Client: A tryptophan sits in a loop between two helices on my target, a DNA-binding helix-turn-helix protein from Lactobacillales. What does an antibody Fv need to bind there?

The target sequence: MNLITGERIKELREIHGWTKQKLSDLLEMKSYTSITKWEQGNNLPRGGEIIKLCKLFDVSSDYLLGLKDTKK

The starting Fv: VH: QVQLVQSGAEVKKPGASVKVSCKGSGYTISSHDIHWVRQAPGQRLEWIGEILRTISVAYYNQKFKGRVTLTVDISASTAYMELSSLRSEDTAVYYCARFAPLGSGGSPLDVWGQGTLVTVSS VL: DVVMTQSPLSLPVTPGEPASISCRSSQSFLEDDGDFYLNWYLQKPGQSPQLLIYGASNRASGVPDRFSGSGSGTDFTLKISRVEAEDVGVYYCMQQLWAKGTFGQGTKVEIK

This is the structural model for those sequences.
Amino acid sequence: MNLITGERIKELREIHGWTKQKLSDLLEMKSYTSITKWEQGNNLPRGGEIIKLCKLFDVSSDYLLGLKDTKK
Amino acid sequence: QVQLVQSGAEVKKPGASVKVSCKGSGYTISSHDIHWVRQAPGQRLEWIGEILRTISVAYYNQKFKGRVTLTVDISASTAYMELSSLRSEDTAVYYCARFAPLGSGGSPLDVWGQGTLVTVSS
Amino acid sequence: DVVMTQSPLSLPVTPGEPASISCRSSQSFLEDDGDFYLNWYLQKPGQSPQLLIYGASNRASGVPDRFSGSGSGTDFTLKISRVEAEDVGVYYCMQQLWAKGTFGQGTKVEIK
Repeated sequence: MNLITGERIKELREIHGWTKQKLSDLLEMKSYTSITKWEQGNNLPRGGEIIKLCKLFDVSSDYLLGLKDTKK
Repeated sequence: QVQLVQSGAEVKKPGASVKVSCKGSGYTISSHDIHWVRQAPGQRLEWIGEILRTISVAYYNQKFKGRVTLTVDISASTAYMELSSLRSEDTAVYYCARFAPLGSGGSPLDVWGQGTLVTVSS
Repeated sequence: DVVMTQSPLSLPVTPGEPASISCRSSQSFLEDDGDFYLNWYLQKPGQSPQLLIYGASNRASGVPDRFSGSGSGTDFTLKISRVEAEDVGVYYCMQQLWAKGTFGQGTKVEIK
């Protein structure tokens, strides 16, 4: 569960060419530490963070959370 | 051949607005983030902001405090920067630039427009 | 804000000689993956900036191998092994690690 979301966050961030620091700035976070934990599969983003990630990456929450294989 | 071609020079009075266009060719404009950078006479390059390739999100240098708006018209393959409430210190050459993920090792501004001189004088 | 400081600001050179430009950041560029995210641009007289080096050390497409970049942490260097007349212009380092990109002051390279 956490691993699929982390892999998709990493993949989407890298497709956009963003550093973890840049993603944290776009999410208005204080540091990229949480992004490291998300991408490693150690934590899931909270609901507010999922909403922001979906808007930034233009993907559905079902995709981001591994419930669908399509980005819609 | 990837190109960014900008609109021509503008002369404005203080308090006016300017809208600079940046037409992309040789690629799909929504495939890359577009950054905007300016250079006042004799000064360093200064980052203004970016519009993400998703085009629903822009991120701005807070220095401009809501005076700048970045948009993209996908059907026209054109990005726009609008700067309002112009001041004399806004006199600069304004550039658009494409943000390119080039794989491991970084993501630079790989293609730049030719620049648009905006002169603000009373 | 991350401040980028270049040295020297003016660099007159004789063609065929080496040149070296320093760029220092006010904050370290270390992420936990260990990569360095610094870019170098050249603005030739009357032209827009063009990419030279990305990711501290990678030459952009079409950039001659006399240009090289290096550095780590807060200290980065651009070297030109043998300066040619076409290399004149202003060289900028830029960090794009943070969302708000910042540029150095520029180093003007000119023929002596």

Consultant: Every structure and binding change I describe is a computational prediction, not an observation. Numbering is sequential along each chain, making that tryptophan W18. Antibody residues carry VH or VL; the others are the target's. Initially, VH D33, VH L52 and VH F99 surround W18, while CDR-L3 meets T19, Q21, K22 and D25.

Client: What happens in round one, with VL A99L in CDR-L3?

Consultant: It is predicted to destabilize the complex strongly. Alanine rests against K22 and D25. Leucine keeps the backbone hydrogen bond to D25 but trades K22 for L26, and VH F99 loses W18. The extra bulk probably shifts the fit.

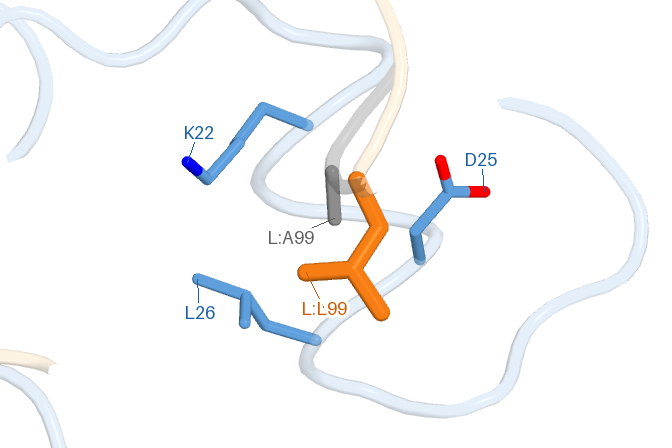
VL A99L with K22, D25 and L26, showing the old side chain in gray, the new in orange and target residues in blue. Throughout, dashed lines are the polar contacts of just the one model drawn; a bond that most other predictions lack is treated as absent in the text.

Client: And VH L52W with VH Y59R, in CDR-H2?

Consultant: The pair is computed to be very unfavorable. The leucine lies against W18 and the tyrosine against L26. The mutant has no reliable placement, so I cannot say which mutation is responsible.

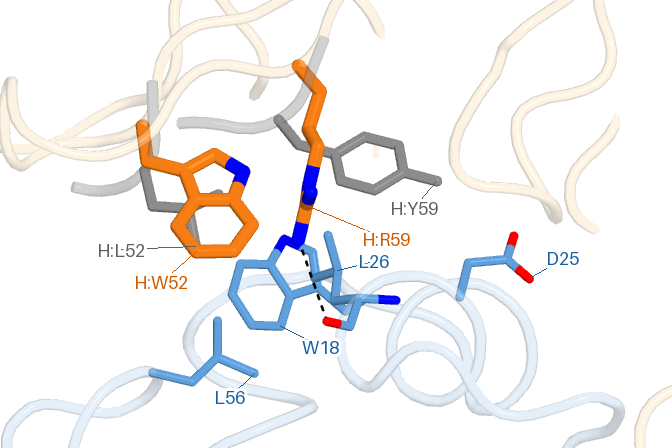
VH L52W and VH Y59R with W18, D25, L26 and L56.

Client: What about VH F99W in CDR-H3?

Consultant: A large destabilization is predicted. Phenylalanine covers G17 and W18, whereas tryptophan hydrogen-bonds to the backbone of H16 and G17. Those bonds apparently cannot replace the nonpolar fit.

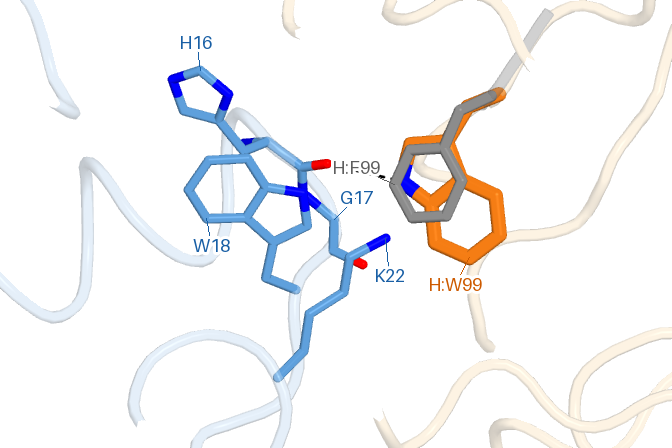
VH F99W with H16, G17, W18 and K22.

Client: How does VH Y59E fare?

Consultant: It is computed to be highly unfavorable. The new arrangement is uncertain, but a carboxylate plausibly suits nonpolar L26 poorly, especially with acidic D25 nearby.

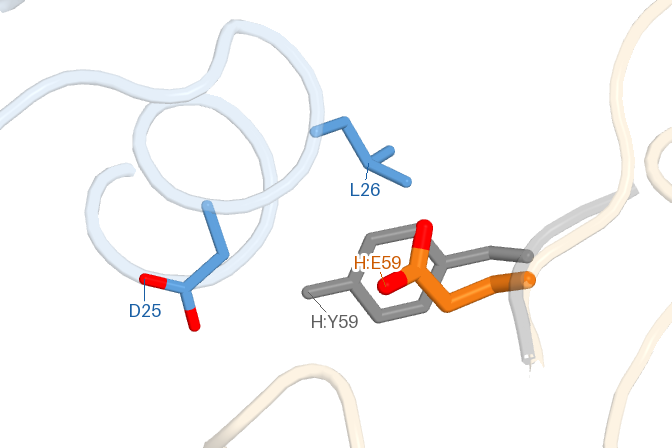
VH Y59E with D25 and L26.

Client: And VH F99V?

Consultant: That is predicted to destabilize the complex, though less than tryptophan does. Valine gives up G17 and W18 and only grazes H16, while VH D33 loses its hydrogen bond to W18. Valine seems too short for the space.

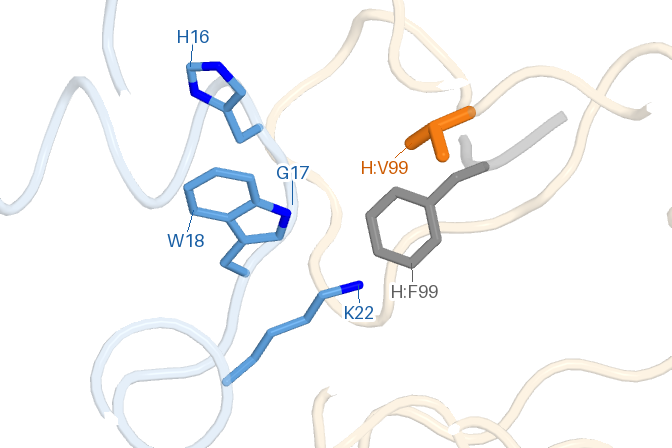
VH F99V with H16, G17, W18 and K22.

Client: Round six combines VH E50W and VH R53T in CDR-H2.

Consultant: Together they are computed to be strongly unfavorable. The glutamate forms a salt bridge with K22, and the arginine leans on H16. Tryptophan cannot pair with a charge that way, but without a dependable structure or separate mutations, the cause stays open.

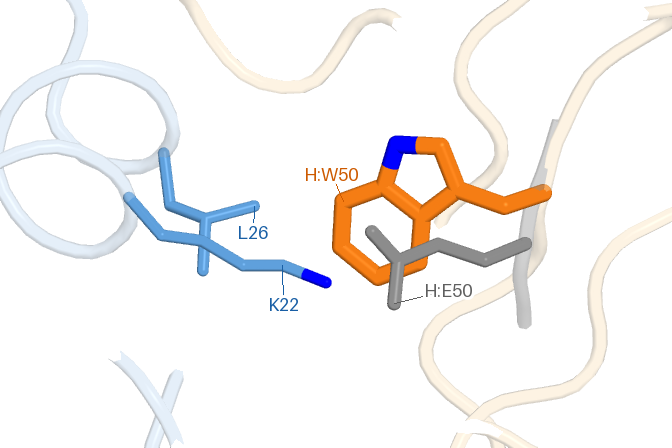
VH E50W with K22 and L26.

Client: What of VH Y59V with VL E31G in CDR-L1?

Consultant: Predicted stability is about unchanged, so the starting design remains the current lead. Valine scarcely reaches L26. Glycine gives up hydrogen bonds to the K20 and Q21 backbone, plus packing against K20 and Y32. Neighbors may compensate: VH L52 now reaches L26, and VL D32 settles against K20 and Y32, though it loses hydrogen bonds of its own.

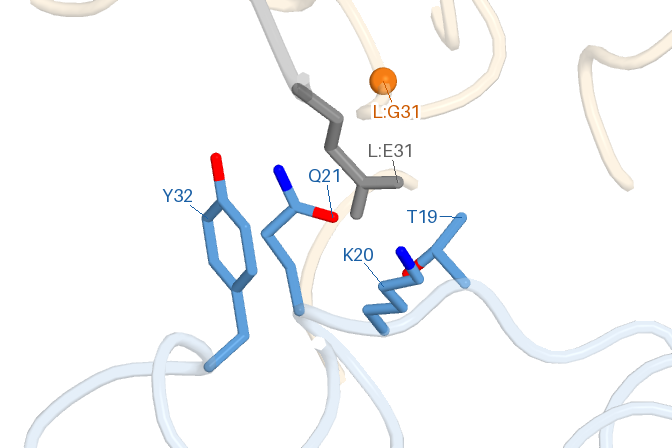
VL E31G with T19, K20, Q21 and Y32.

Client: And VL D35L, also in CDR-L1?

Consultant: It is predicted to stabilize the complex and joins the current lead. Neither side chain touches the target consistently, and VL D32 loses a backbone hydrogen bond to Y32, so the contacts do not explain the gain.

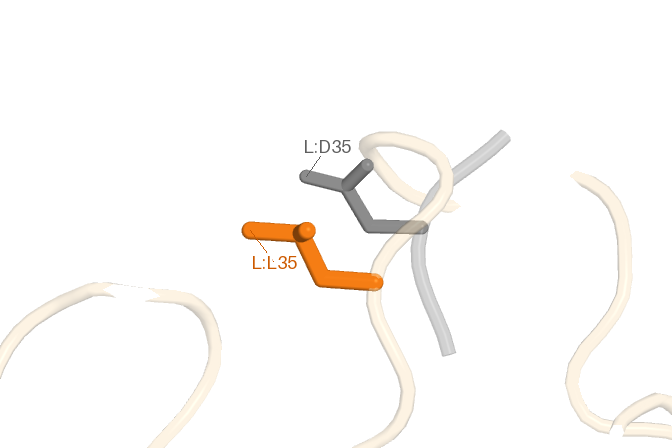
VL D35L, with no target residue close enough to draw.

Client: On that new lead, what does VH E50Y do?

Consultant: It is computed to be very unfavorable. The mutant's geometry is unclear, but this time the glutamate alone is replaced, which suggests that its bridge to K22 matters, that a ring does not fit, or both.

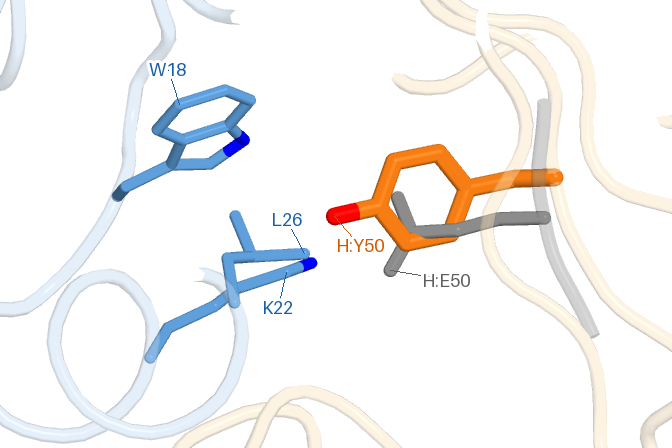
VH E50Y with W18, K22 and L26.

Client: How about VL A99F?

Consultant: Phenylalanine is predicted to destabilize the complex severely. No trustworthy structure emerges, but given the leucine result, I infer that there is little room beside K22 and D25.

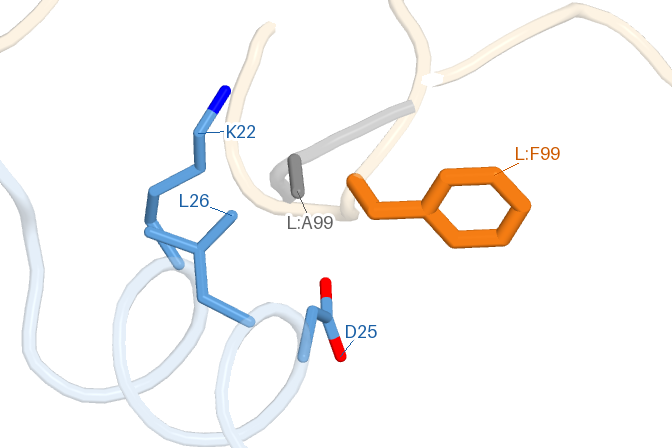
VL A99F with K22, D25 and L26.

Client: Round eleven pairs VH F99P with VL D32A.

Consultant: The computed effect is strongly unfavorable, with no clear binding mode. VL D32 only brushes K20 and Y32 in the current lead, so I suspect the loss of the ring over G17 and W18, although the pair cannot prove it.

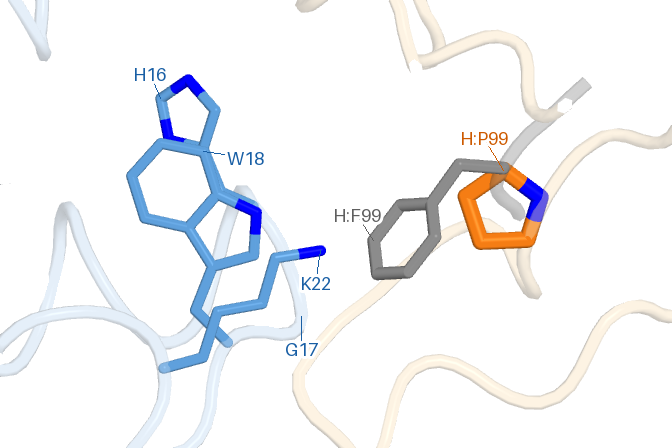
VH F99P with H16, G17, W18 and K22.

Client: And VH H35E in CDR-H1?

Consultant: It is computed to be roughly neutral and is not kept. Histidine hardly touches K22, while glutamate forms a salt bridge with it. Since VH E50 already pairs with that lysine, a second acid may add little.

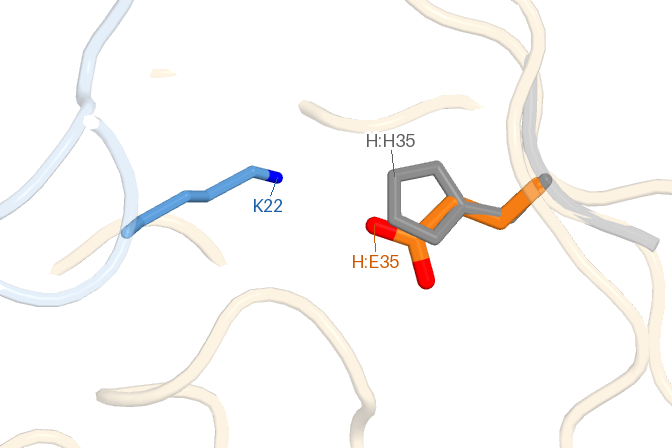
VH H35E with K22.

Client: What does VL W98L do in CDR-L3?

Consultant: It is predicted to destabilize the complex greatly. Both side chains lie against Q21, though VH P101 loses its contact with H16. Leucine may cover less surface, but the contacts hardly account for so large a change.

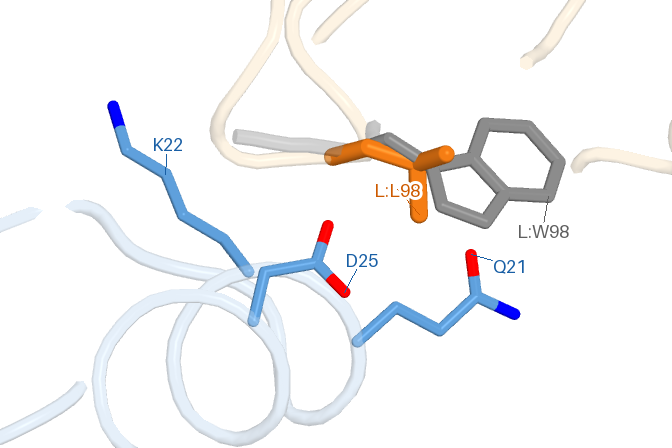
VL W98L with Q21, K22 and D25.

Client: And VH D33W in CDR-H1, with VL D32T?

Consultant: That combination is computed to be highly unfavorable. It removes the VH aspartate that hydrogen-bonds to W18 in the starting design, along with a marginal VL contact. Crowding near W18 is plausible, but the mutant cannot be placed with confidence and neither mutation is isolated.

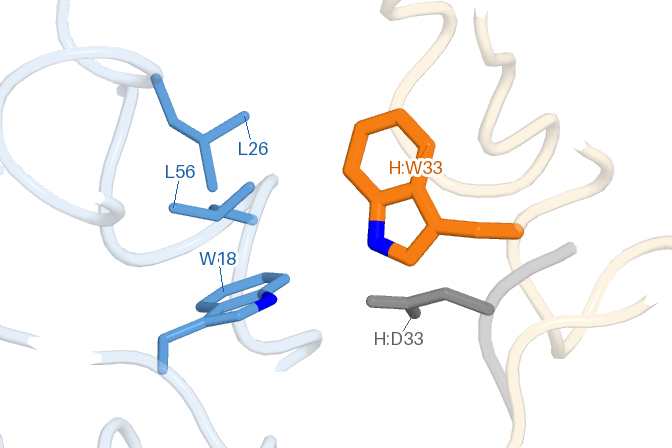
VH D33W with W18, L26 and L56.

Client: What about VH G106L in CDR-H3, with VL W98H?

Consultant: Predicted stability hardly moves, and the current lead stands. VH position 106 has no lasting target contact either way. Histidine keeps the Q21 packing and adds a hydrogen bond to D25, which leucine cannot offer. VH P101 again loses H16, so that loss alone probably does not explain VL W98L.

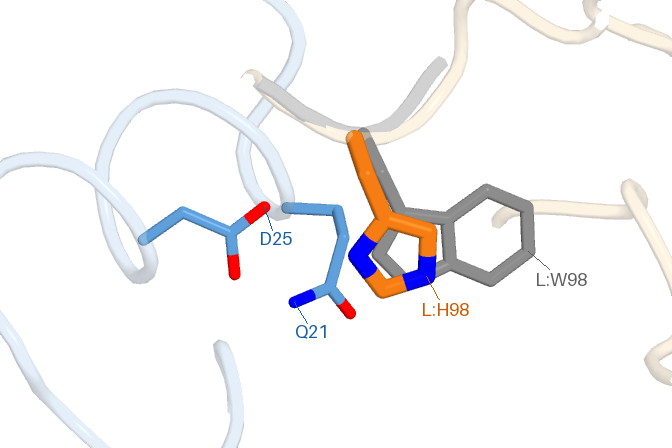
VL W98H with Q21 and D25.

Client: Round sixteen has VL Y37T in CDR-L1, with VL W98R.

Consultant: They are computed to be favorable, and both enter the current lead. Arginine still lies along Q21 and adds a salt bridge to D25, while threonine retains little of the tyrosine's contact with T19. VL A99 gains L26, and VH Y59 loses a contact with D25. The charge pair is an appealing explanation, but the credit belongs to the two mutations together.

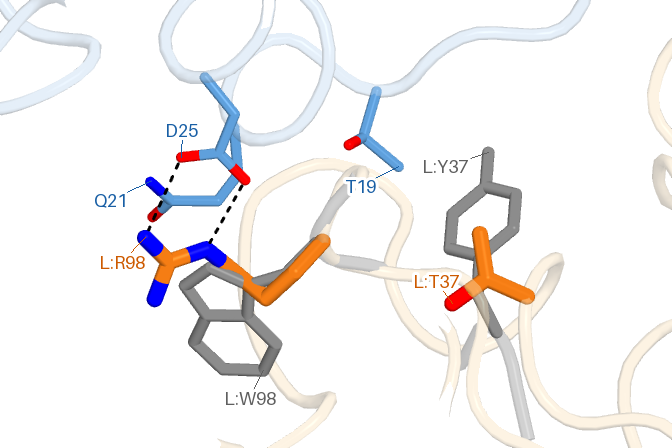
VL W98R and VL Y37T with T19, Q21 and D25.

Client: And VH L52I with VL T37L?

Consultant: These are predicted to destabilize the complex and are not kept. Isoleucine holds W18 and adds L26, and leucine restores packing against T19. VH R53 gains a hydrogen bond to the I15 backbone and VH I55 reaches D58, while VH V57 loses L56. With more gained than lost, the contacts leave this result unexplained.

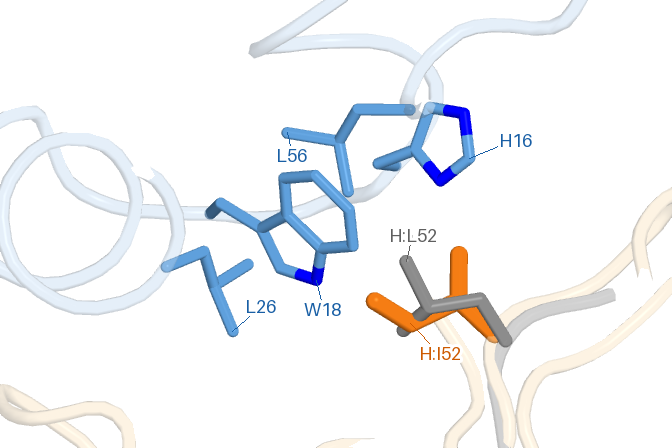
VH L52I with H16, W18, L26 and L56.

Client: Which design comes out best overall?

Consultant: The one carrying VL D35L, VL Y37T and VL W98R, with VH unchanged. Together these are predicted to stabilize the complex greatly relative to the start, and the interface is modelled with confidence.

Its sequence: VH: QVQLVQSGAEVKKPGASVKVSCKGSGYTISSHDIHWVRQAPGQRLEWIGEILRTISVAYYNQKFKGRVTLTVDISASTAYMELSSLRSEDTAVYYCARFAPLGSGGSPLDVWGQGTLVTVSS VL: DVVMTQSPLSLPVTPGEPASISCRSSQSFLEDDGLFTLNWYLQKPGQSPQLLIYGASNRASGVPDRFSGSGSGTDFTLKISRVEAEDVGVYYCMQQLRAKGTFGQGTKVEIK

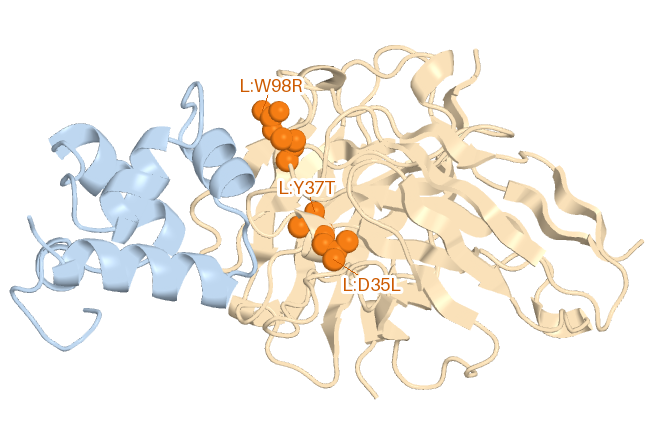
The final complex, with the target pale blue, the binder pale orange and side chains that differ from the start as orange spheres.

Client: So what does this target want from a binder?

Consultant: Around G17 and W18, the predictions favor closely fitted nonpolar side chains: phenylalanine at VH 99 and leucine at VH 52, supported by VH P101 and a hydrogen bond from VH S107 to the G17 backbone. Along the following helix they favor complementary charges, with VH E50 facing K22 and VL R98 facing D25, the latter alongside VL T37. VL 99 does best as a small alanine, with its backbone bonded to D25, and L26 appears to prefer an uncharged partner at VH 59. Leucine is favored over aspartate at VL 35, despite making no steady contact.

The predictions argue against bulk at VL 99, aromatic rings at VH 50, an acid at VH 59, leucine at VL 98, and enlarging or shrinking VH F99. They also caution against trusting an added contact on its own, since extra hydrogen bonds, salt bridges and packing each appear here without a computed gain.